The target is an SRPBCC family protein from Betaproteobacteria: MLTGSSCAAAAAPSAPLLVTRSIVVSAPADKVWKVVGNFGDMSYFSAAVKSTEIVSGRNNQPGAQRRITLKEGGVVVETLTARKERPYRLSYRMDESPLPVSNYRSTISVIPSGQDSKVTWSGQFNSRAAAEDGDQVAVKAITGLYDAGLASIKEVAER

The starting design is a 67-residue minibinder with three helices: MSKEIAKGLIQFFKGLRSLPGYKPDKEIRKFFREKIKELKKVKKKTKDKEFKKMIDEEIEYYKKQLK

In silico complex, binder last:
Amino acid sequence: MLTGSSCAAAAAPSAPLLVTRSIVVSAPADKVWKVVGNFGDMSYFSAAVKSTEIVSGRNNQPGAQRRITLKEGGVVVETLTARKERPYRLSYRMDESPLPVSNYRSTISVIPSGQDSKVTWSGQFNSRAAAEDGDQVAVKAITGLYDAGLASIKEVAER
Amino acid sequence: MSKEIAKGLIQFFKGLRSLPGYKPDKEIRKFFREKIKELKKVKKKTKDKEFKKMIDEEIEYYKKQLK
């Protein structure tokens, strides 16, 4: 049945789940980036986030860790893995989370689209949910997170 | 709060609560009262029956946490 599959210490990962969401924002990309591109500042997402704090490293430099306190309780710790302004892109991994996900990594990008911007939030992860439909639970939660976050970015950037 | 933000947050927080050991602290209960008020406002603005059901379920969850 299981033939030595775990002996290499590097478990062969199951195929990751993928969530990609996008929104069009009626604002120039540099303005949208001022809203979303500061790793240590998630004030655009005050609907879900109580506070954000850089707890290790220097803000906006790879290796920086942010601690996010959620309004409904729970703490997320994430490490910035890449940040570029050509193109506007922010990538990070989740180190600690109350969410039903593991091996989580994500990218937010902002691309000019005529006079507007397309903001894309993509995530790769596995499910940690206990239910038989755990993959669906994880995908639904992350989809909701991205949709709410993208709509929040839009509201702030279009002011 | 817009319909889009509210819908996404309901989905997100339902996922958050799916893991064992989640317990709100004292300060978070204050936010639950505010959440009920916000959700009632969003409910009045929509005619989407399924979304109204989502809102009602979320309000019931918050009311239980305030006991």

The site combines a helical stretch of the target, including G144, L145 and A148, with loops that carry the nonpolar F45, A47, A48, L70, P98 and L99 and the charged K71 and E72. The binder lays its first helix across the nonpolar surface, while residues from all three helices gather around the target's E72. Every structure and binding effect described here comes from computation, not from measurement. Each step mutates the working design, the best one so far.

What does F12R, in the binder's first helix, do? The variant is predicted to bind much more weakly. F12 rests against the target's L99 and L145, and with arginine there the binder has no reliable placement. A charged group is probably a poor substitute for an aromatic ring between leucines.

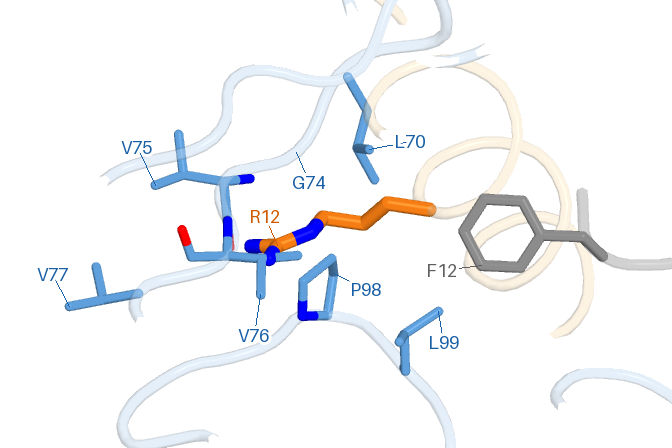
F12R is laid onto the earlier design's pose, with the old side chain gray, the new one orange and target residues, including L70, P98 and L99, blue. In every panel, a dashed line is a polar contact in that particular model; the text goes by what most predictions agree on, which may be fewer bonds.

What about E4F+F12I+F13Y, all in the same helix? Predicted binding is far weaker. Beforehand, E4 only grazes the target's A151, F12 meets its L99 and L145, and F13 meets its A48 and E72. Afterward, the complex is too uncertain to read. Isoleucine may fill the space of F12 poorly, but the three mutations cannot be separated.

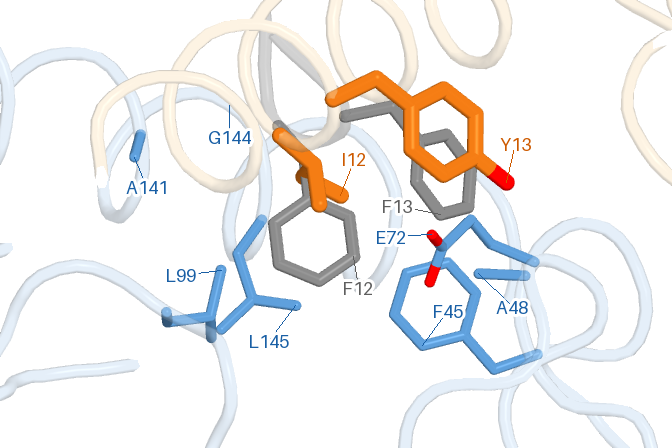
F12I+F13Y is shown with target residues including A48, E72, L99 and L145.

How does G8R+F13I+F31N fare? This design is expected to bind much more weakly. The binder's G8 lies close to the target's G144, L145 and A148, where arginine may lack room. The binder also gives up the rings that meet the target's A48 and E72 and, from helix 2, its K50. No dependable pose emerges to show which change matters.

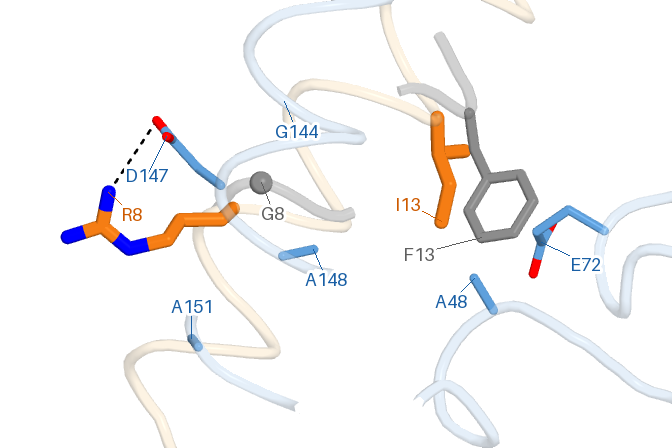
G8R+F13I appears near the target's A48, E72, G144 and A148.

What happens with R17H+E27D? The binder is predicted to bind more weakly. At the end of helix 1, R17 forms a salt bridge with the target's E72, where histidine offers a hydrogen bond. Position 27 makes no lasting contact either way. The binder's Y22 gains a hydrogen bond to E72, but its F32 and Y62 stop packing there, and its F13 leaves the target's A48. The cost may lie in this general loosening.

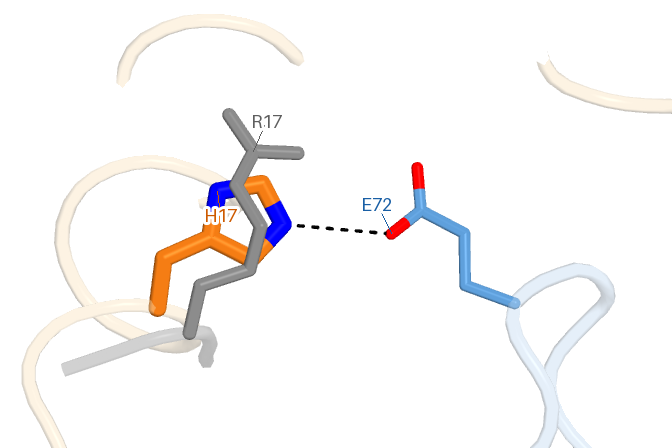
R17H is shown beside the target's E72.

Does Q11S+L19S make a difference? Predicted binding stays about the same, and the starting design is retained. Position 11 skims the target's K140, A141 and G144 with either side chain. In the loop after helix 1, L19 leans on the target's P98, L99 and P100. Serine keeps the P100 contact and hydrogen-bonds to the backbone of the other two, which plausibly offsets the lost packing.

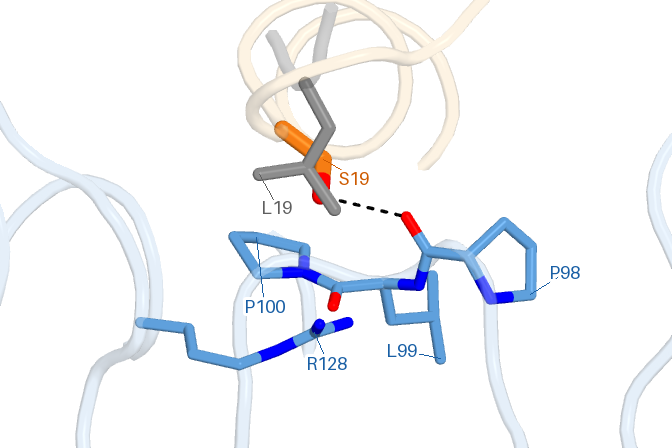
L19S is drawn with the target's P98, L99, P100 and R128.

Where does L9I+F51L lead? It is predicted to bind more tightly and becomes the working design. In helix 1, I9 touches the same target residues as the leucine it replaces: F45, A47, A48 and A148. Position 51, in helix 3, has no steady contact before or after, and the binder's L19 loses the target's P98. These contacts do not explain the gain.

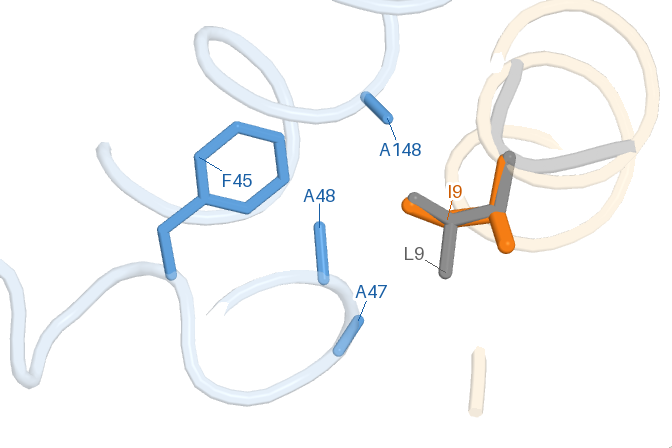
L9I sits among the target's F45, A47, A48 and A148.

What does the opposite swap, I5L, do one turn earlier? Binding is predicted to weaken. I5 lies against the target's A151, S152 and E155, whereas leucine turns to its A47 and A148. The binder's I9 loses the target's F45, although its Q11 gains a hydrogen bond to the backbone of the target's K140. In this background, L5 and I9 may compete for the same patch.

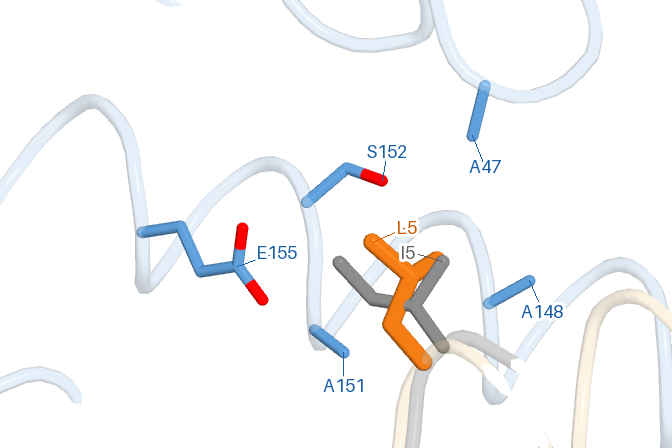
I5L is shown with the target's A47, A148, A151, S152 and E155.

What follows from F31K+E58M, in helices 2 and 3? The pair is predicted to bind much more weakly. F31 now only brushes the target's K71, and E58 sits near the like charge of its E72. Methionine would remove that repulsion, while lysine might create another with K71. The variant cannot be placed with confidence, so this remains conjecture.

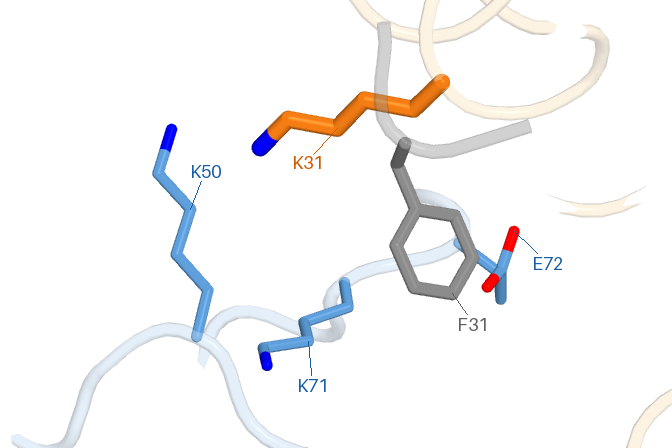
F31K appears with the target's K50, K71 and E72.

How about L16I+F31Y? The computed result is weaker binding. Position 16, in helix 1, keeps its contacts with the target's P98 and L99. Tyrosine at 31 settles against the target's K71 and E72, and the binder's F13 reaches the target's L70. Nothing here accounts for the loss, a reminder that added contacts need not improve a design.

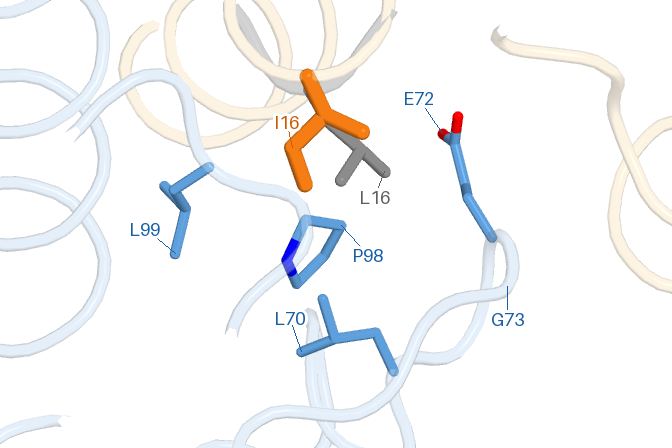
L16I is drawn among target residues including L70, P98 and L99.

What is the effect of Y22H, in the loop between the first two helices? The design is predicted to bind far more weakly. Tyrosine hydrogen-bonds to the backbone of the target's E72, while histidine finds no lasting contact. The binder's L19 also leaves the target's R128, though its Q11 gains a bond to the target's K140 backbone. The shorter ring probably cannot anchor this loop as tyrosine does.

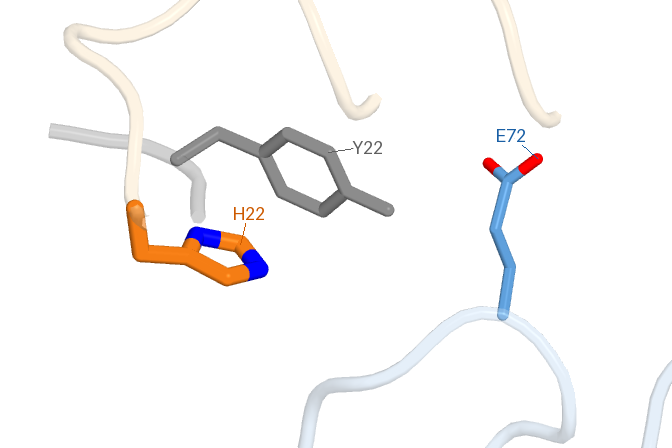
Y22H is shown with the target's E72.

What comes of F13Y+E27Q+I28H? It is expected to bind more weakly. Y13 keeps the target's E72 but loses its A48, and position 27 stays out of steady contact. In helix 2, I28 presses on the target's E72 and G73, whereas histidine only grazes its K71 and E72. The binder's Y22 and F32 also lose their hold on E72, so the cost may be spread over several contacts.

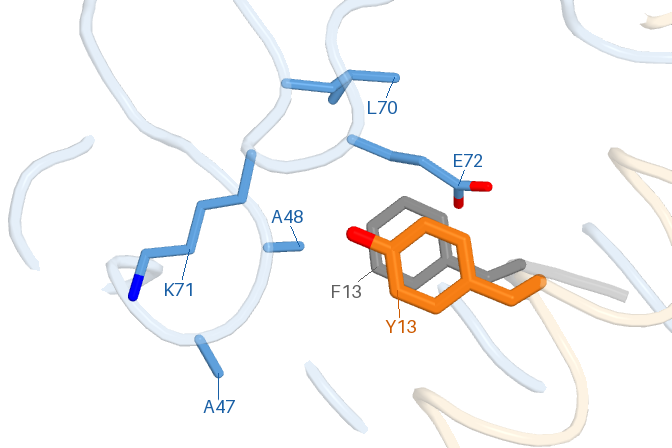
F13Y appears with target residues including A48, L70 and E72.

And I28V on its own? This variant is predicted to bind much more tightly, and it becomes the working design. Valine, one carbon smaller, stays against the target's E72 but no longer reaches its G73. Perhaps a compact nonpolar side chain lets helix 2 sit more comfortably against this loop, though the contacts alone hardly explain so large a gain.

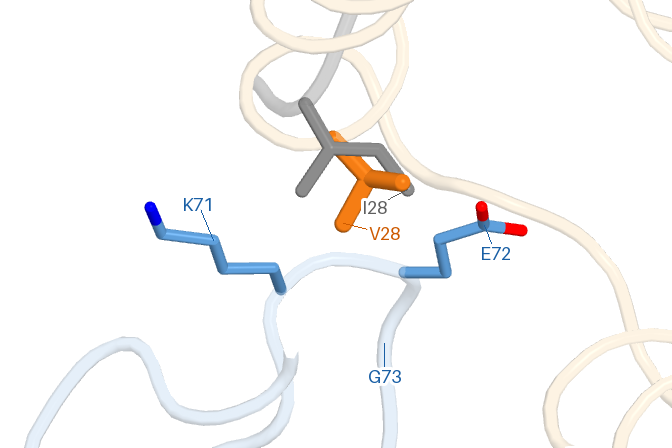
I28V is shown beside the target's K71, E72 and G73.

What does removing a carbon do in Q11N? Predicted binding becomes much weaker. In the working design, Q11 lies against the target's G144, whereas asparagine contacts its K140. Glycine leaves an open patch on a helix, and glutamine may cover it better. Serine at 11 passes without a net cost earlier, but alongside another mutation and in a design where Q11 scarcely touches the target.

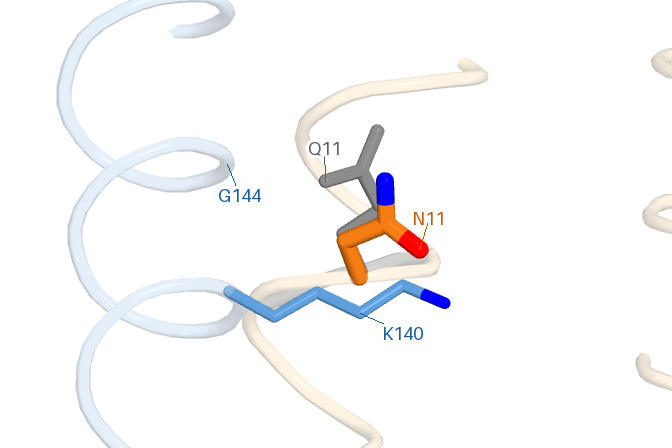
Q11N is drawn with the target's K140 and G144.

How does I5L+I9L+V28I compare? It is predicted to bind more weakly. L5 trades the target's A151, S152 and E155 for its A47 and A148. I9, by now touching only A47, becomes a leucine that also covers A48 and A148, and the binder's L16 gains the target's L70. I28 again reaches the target's G73. Undoing the favorable valine is a likely cause, though this step does not isolate it.

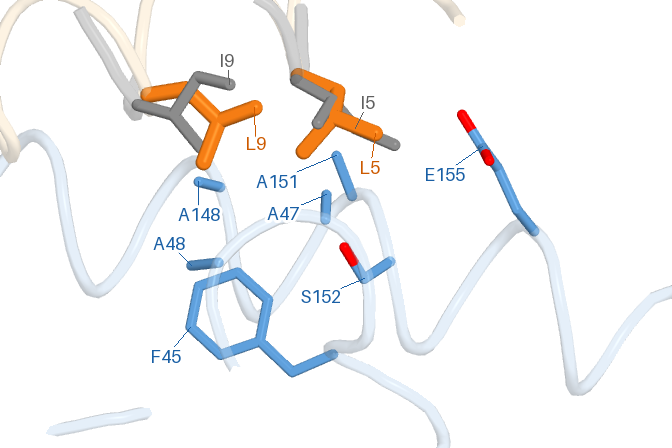
I5L+I9L appears with target residues including A47, A48, A148 and A151.

What if two aromatic residues change, in Y22F+F31W? Much weaker binding is predicted. Without its hydroxyl, residue 22 cannot bond to the backbone of the target's E72 and rests on its G73 instead. Tryptophan at 31 turns a glancing contact into packing against the target's K71 and E72, while the binder's L16 loses E72. Together with Y22H, this suggests that tyrosine suits position 22, although the bulky tryptophan may contribute.

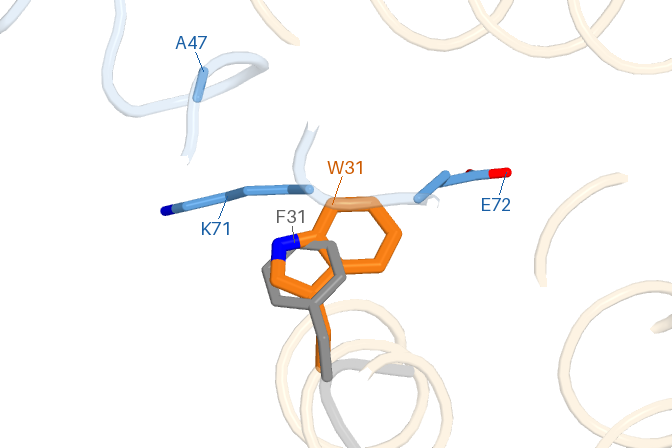
F31W is shown with the target's A47, K71 and E72.

What does F13V+K35S bring? The variant is predicted to bind about as tightly as the working design, which stays in place. Valine gives up the contacts of F13 with the target's A48 and E72, and serine loses the light touch of K35, in helix 2, on E72. The binder's R17 salt bridge, Y22 hydrogen bond and F32 packing with E72 vanish too. The contacts do not explain this tolerance, and they warn against treating any one bond as indispensable.

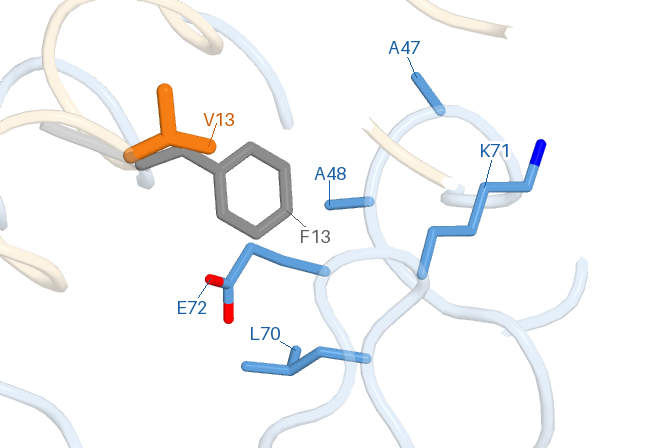
F13V is drawn with target residues including A48, L70 and E72.

How does the design respond to G15W+Y62H? It is expected to bind much more weakly. G15, in helix 1, scarcely touches the target's P100 and A141, while tryptophan spreads over those and its L99, V137, A138 and I142. In helix 3, H62 keeps a hydrogen bond to the target's E72 but loses the packing. The binder's Q11 leaves the target's G144, and its L16 leaves the target's E72 and L99, so the large ring may be displacing its neighbors.

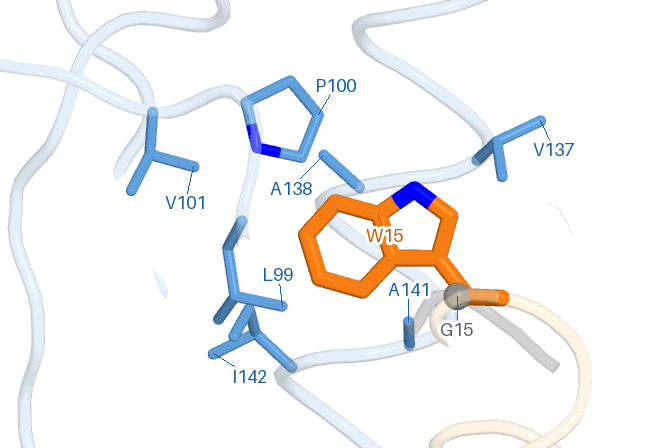
G15W sits among target residues including L99, P100, V137 and A141.

What does I5L do now that valine occupies position 28? Predicted binding is essentially unchanged, and the mutation is not kept. Leucine again moves from the target's A151, S152 and E155 to its A47 and A148. This time the binder's I9 has no packing with the target's F45 to lose, which may be why the same mutation carries no clear cost.

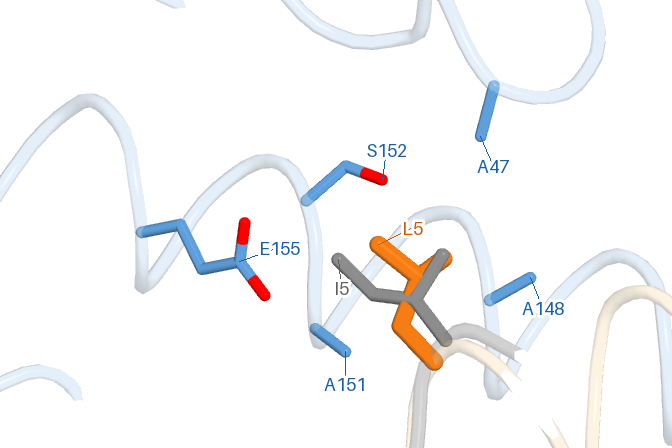
I5L appears with the target's A47, A148, A151, S152 and E155.

What about I5L+I9L+K35N? This combination is predicted to bind more tightly and becomes the working design. L5 shifts to the target's A47 and A148, L9 extends from A47 to A48 and A148, and N35 drops the faint contact with the target's E72. The binder's L16 exchanges E72 for the target's L70, and its Y62 stops packing on E72. The same leucines appear in a variant predicted to be weaker, with I28 and K35, so they do not guarantee a gain, and no single mutation can claim this one.

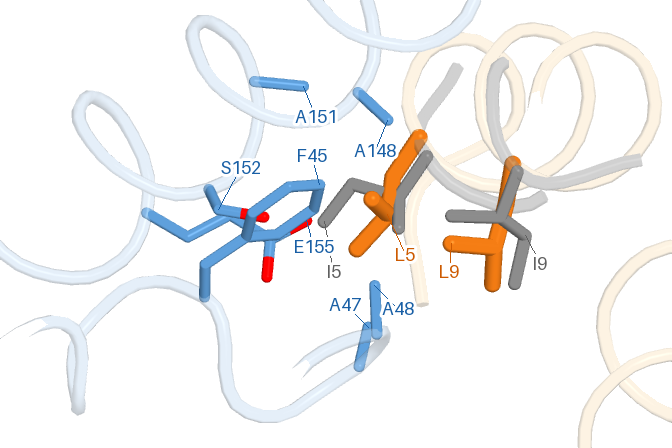
I5L+I9L is shown with target residues including F45, A47, A48 and A148.

That design is the best overall, and it is predicted to bind much more tightly than the start: MSKELAKGLIQFFKGLRSLPGYKPDKEVRKFFRENIKELKKVKKKTKDKELKKMIDEEIEYYKKQLK

It carries I5L+I28V+K35N+F51L, with position 9 back at its original leucine, and its interface is modelled with confidence.

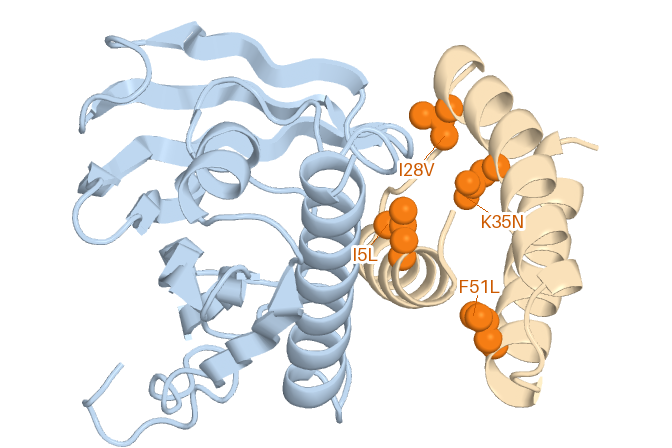
The whole final complex shows the target in pale blue, the binder in pale orange and the side chains that differ from the start as orange spheres.

So what does this target want from a binder? The predictions favor a nonpolar face on helix 1. The binder's L5 and L9 cover the target's A47 and A148, its aromatic F12 sits among the target's A48, L70, L99 and L145, and its L16 meets the target's L70, P98 and L99. Glutamine at 11 suits the target's G144, and the choice between leucine and isoleucine at 5 and 9 depends on the background. Around the target's E72, the predictions favor tyrosine at binder position 22 and a small valine at 28, accompanied by R17, F31, F32 and Y62. Binder positions 13, 19 and 35 accept smaller side chains in some combinations.

The clearest things to avoid, by these predictions, are arginine at 12, asparagine at 11 and histidine at 22. Bulky replacements for the binder's G8 and G15, and substitutions at its F31, also look unfavorable, though that evidence comes only from combined mutations.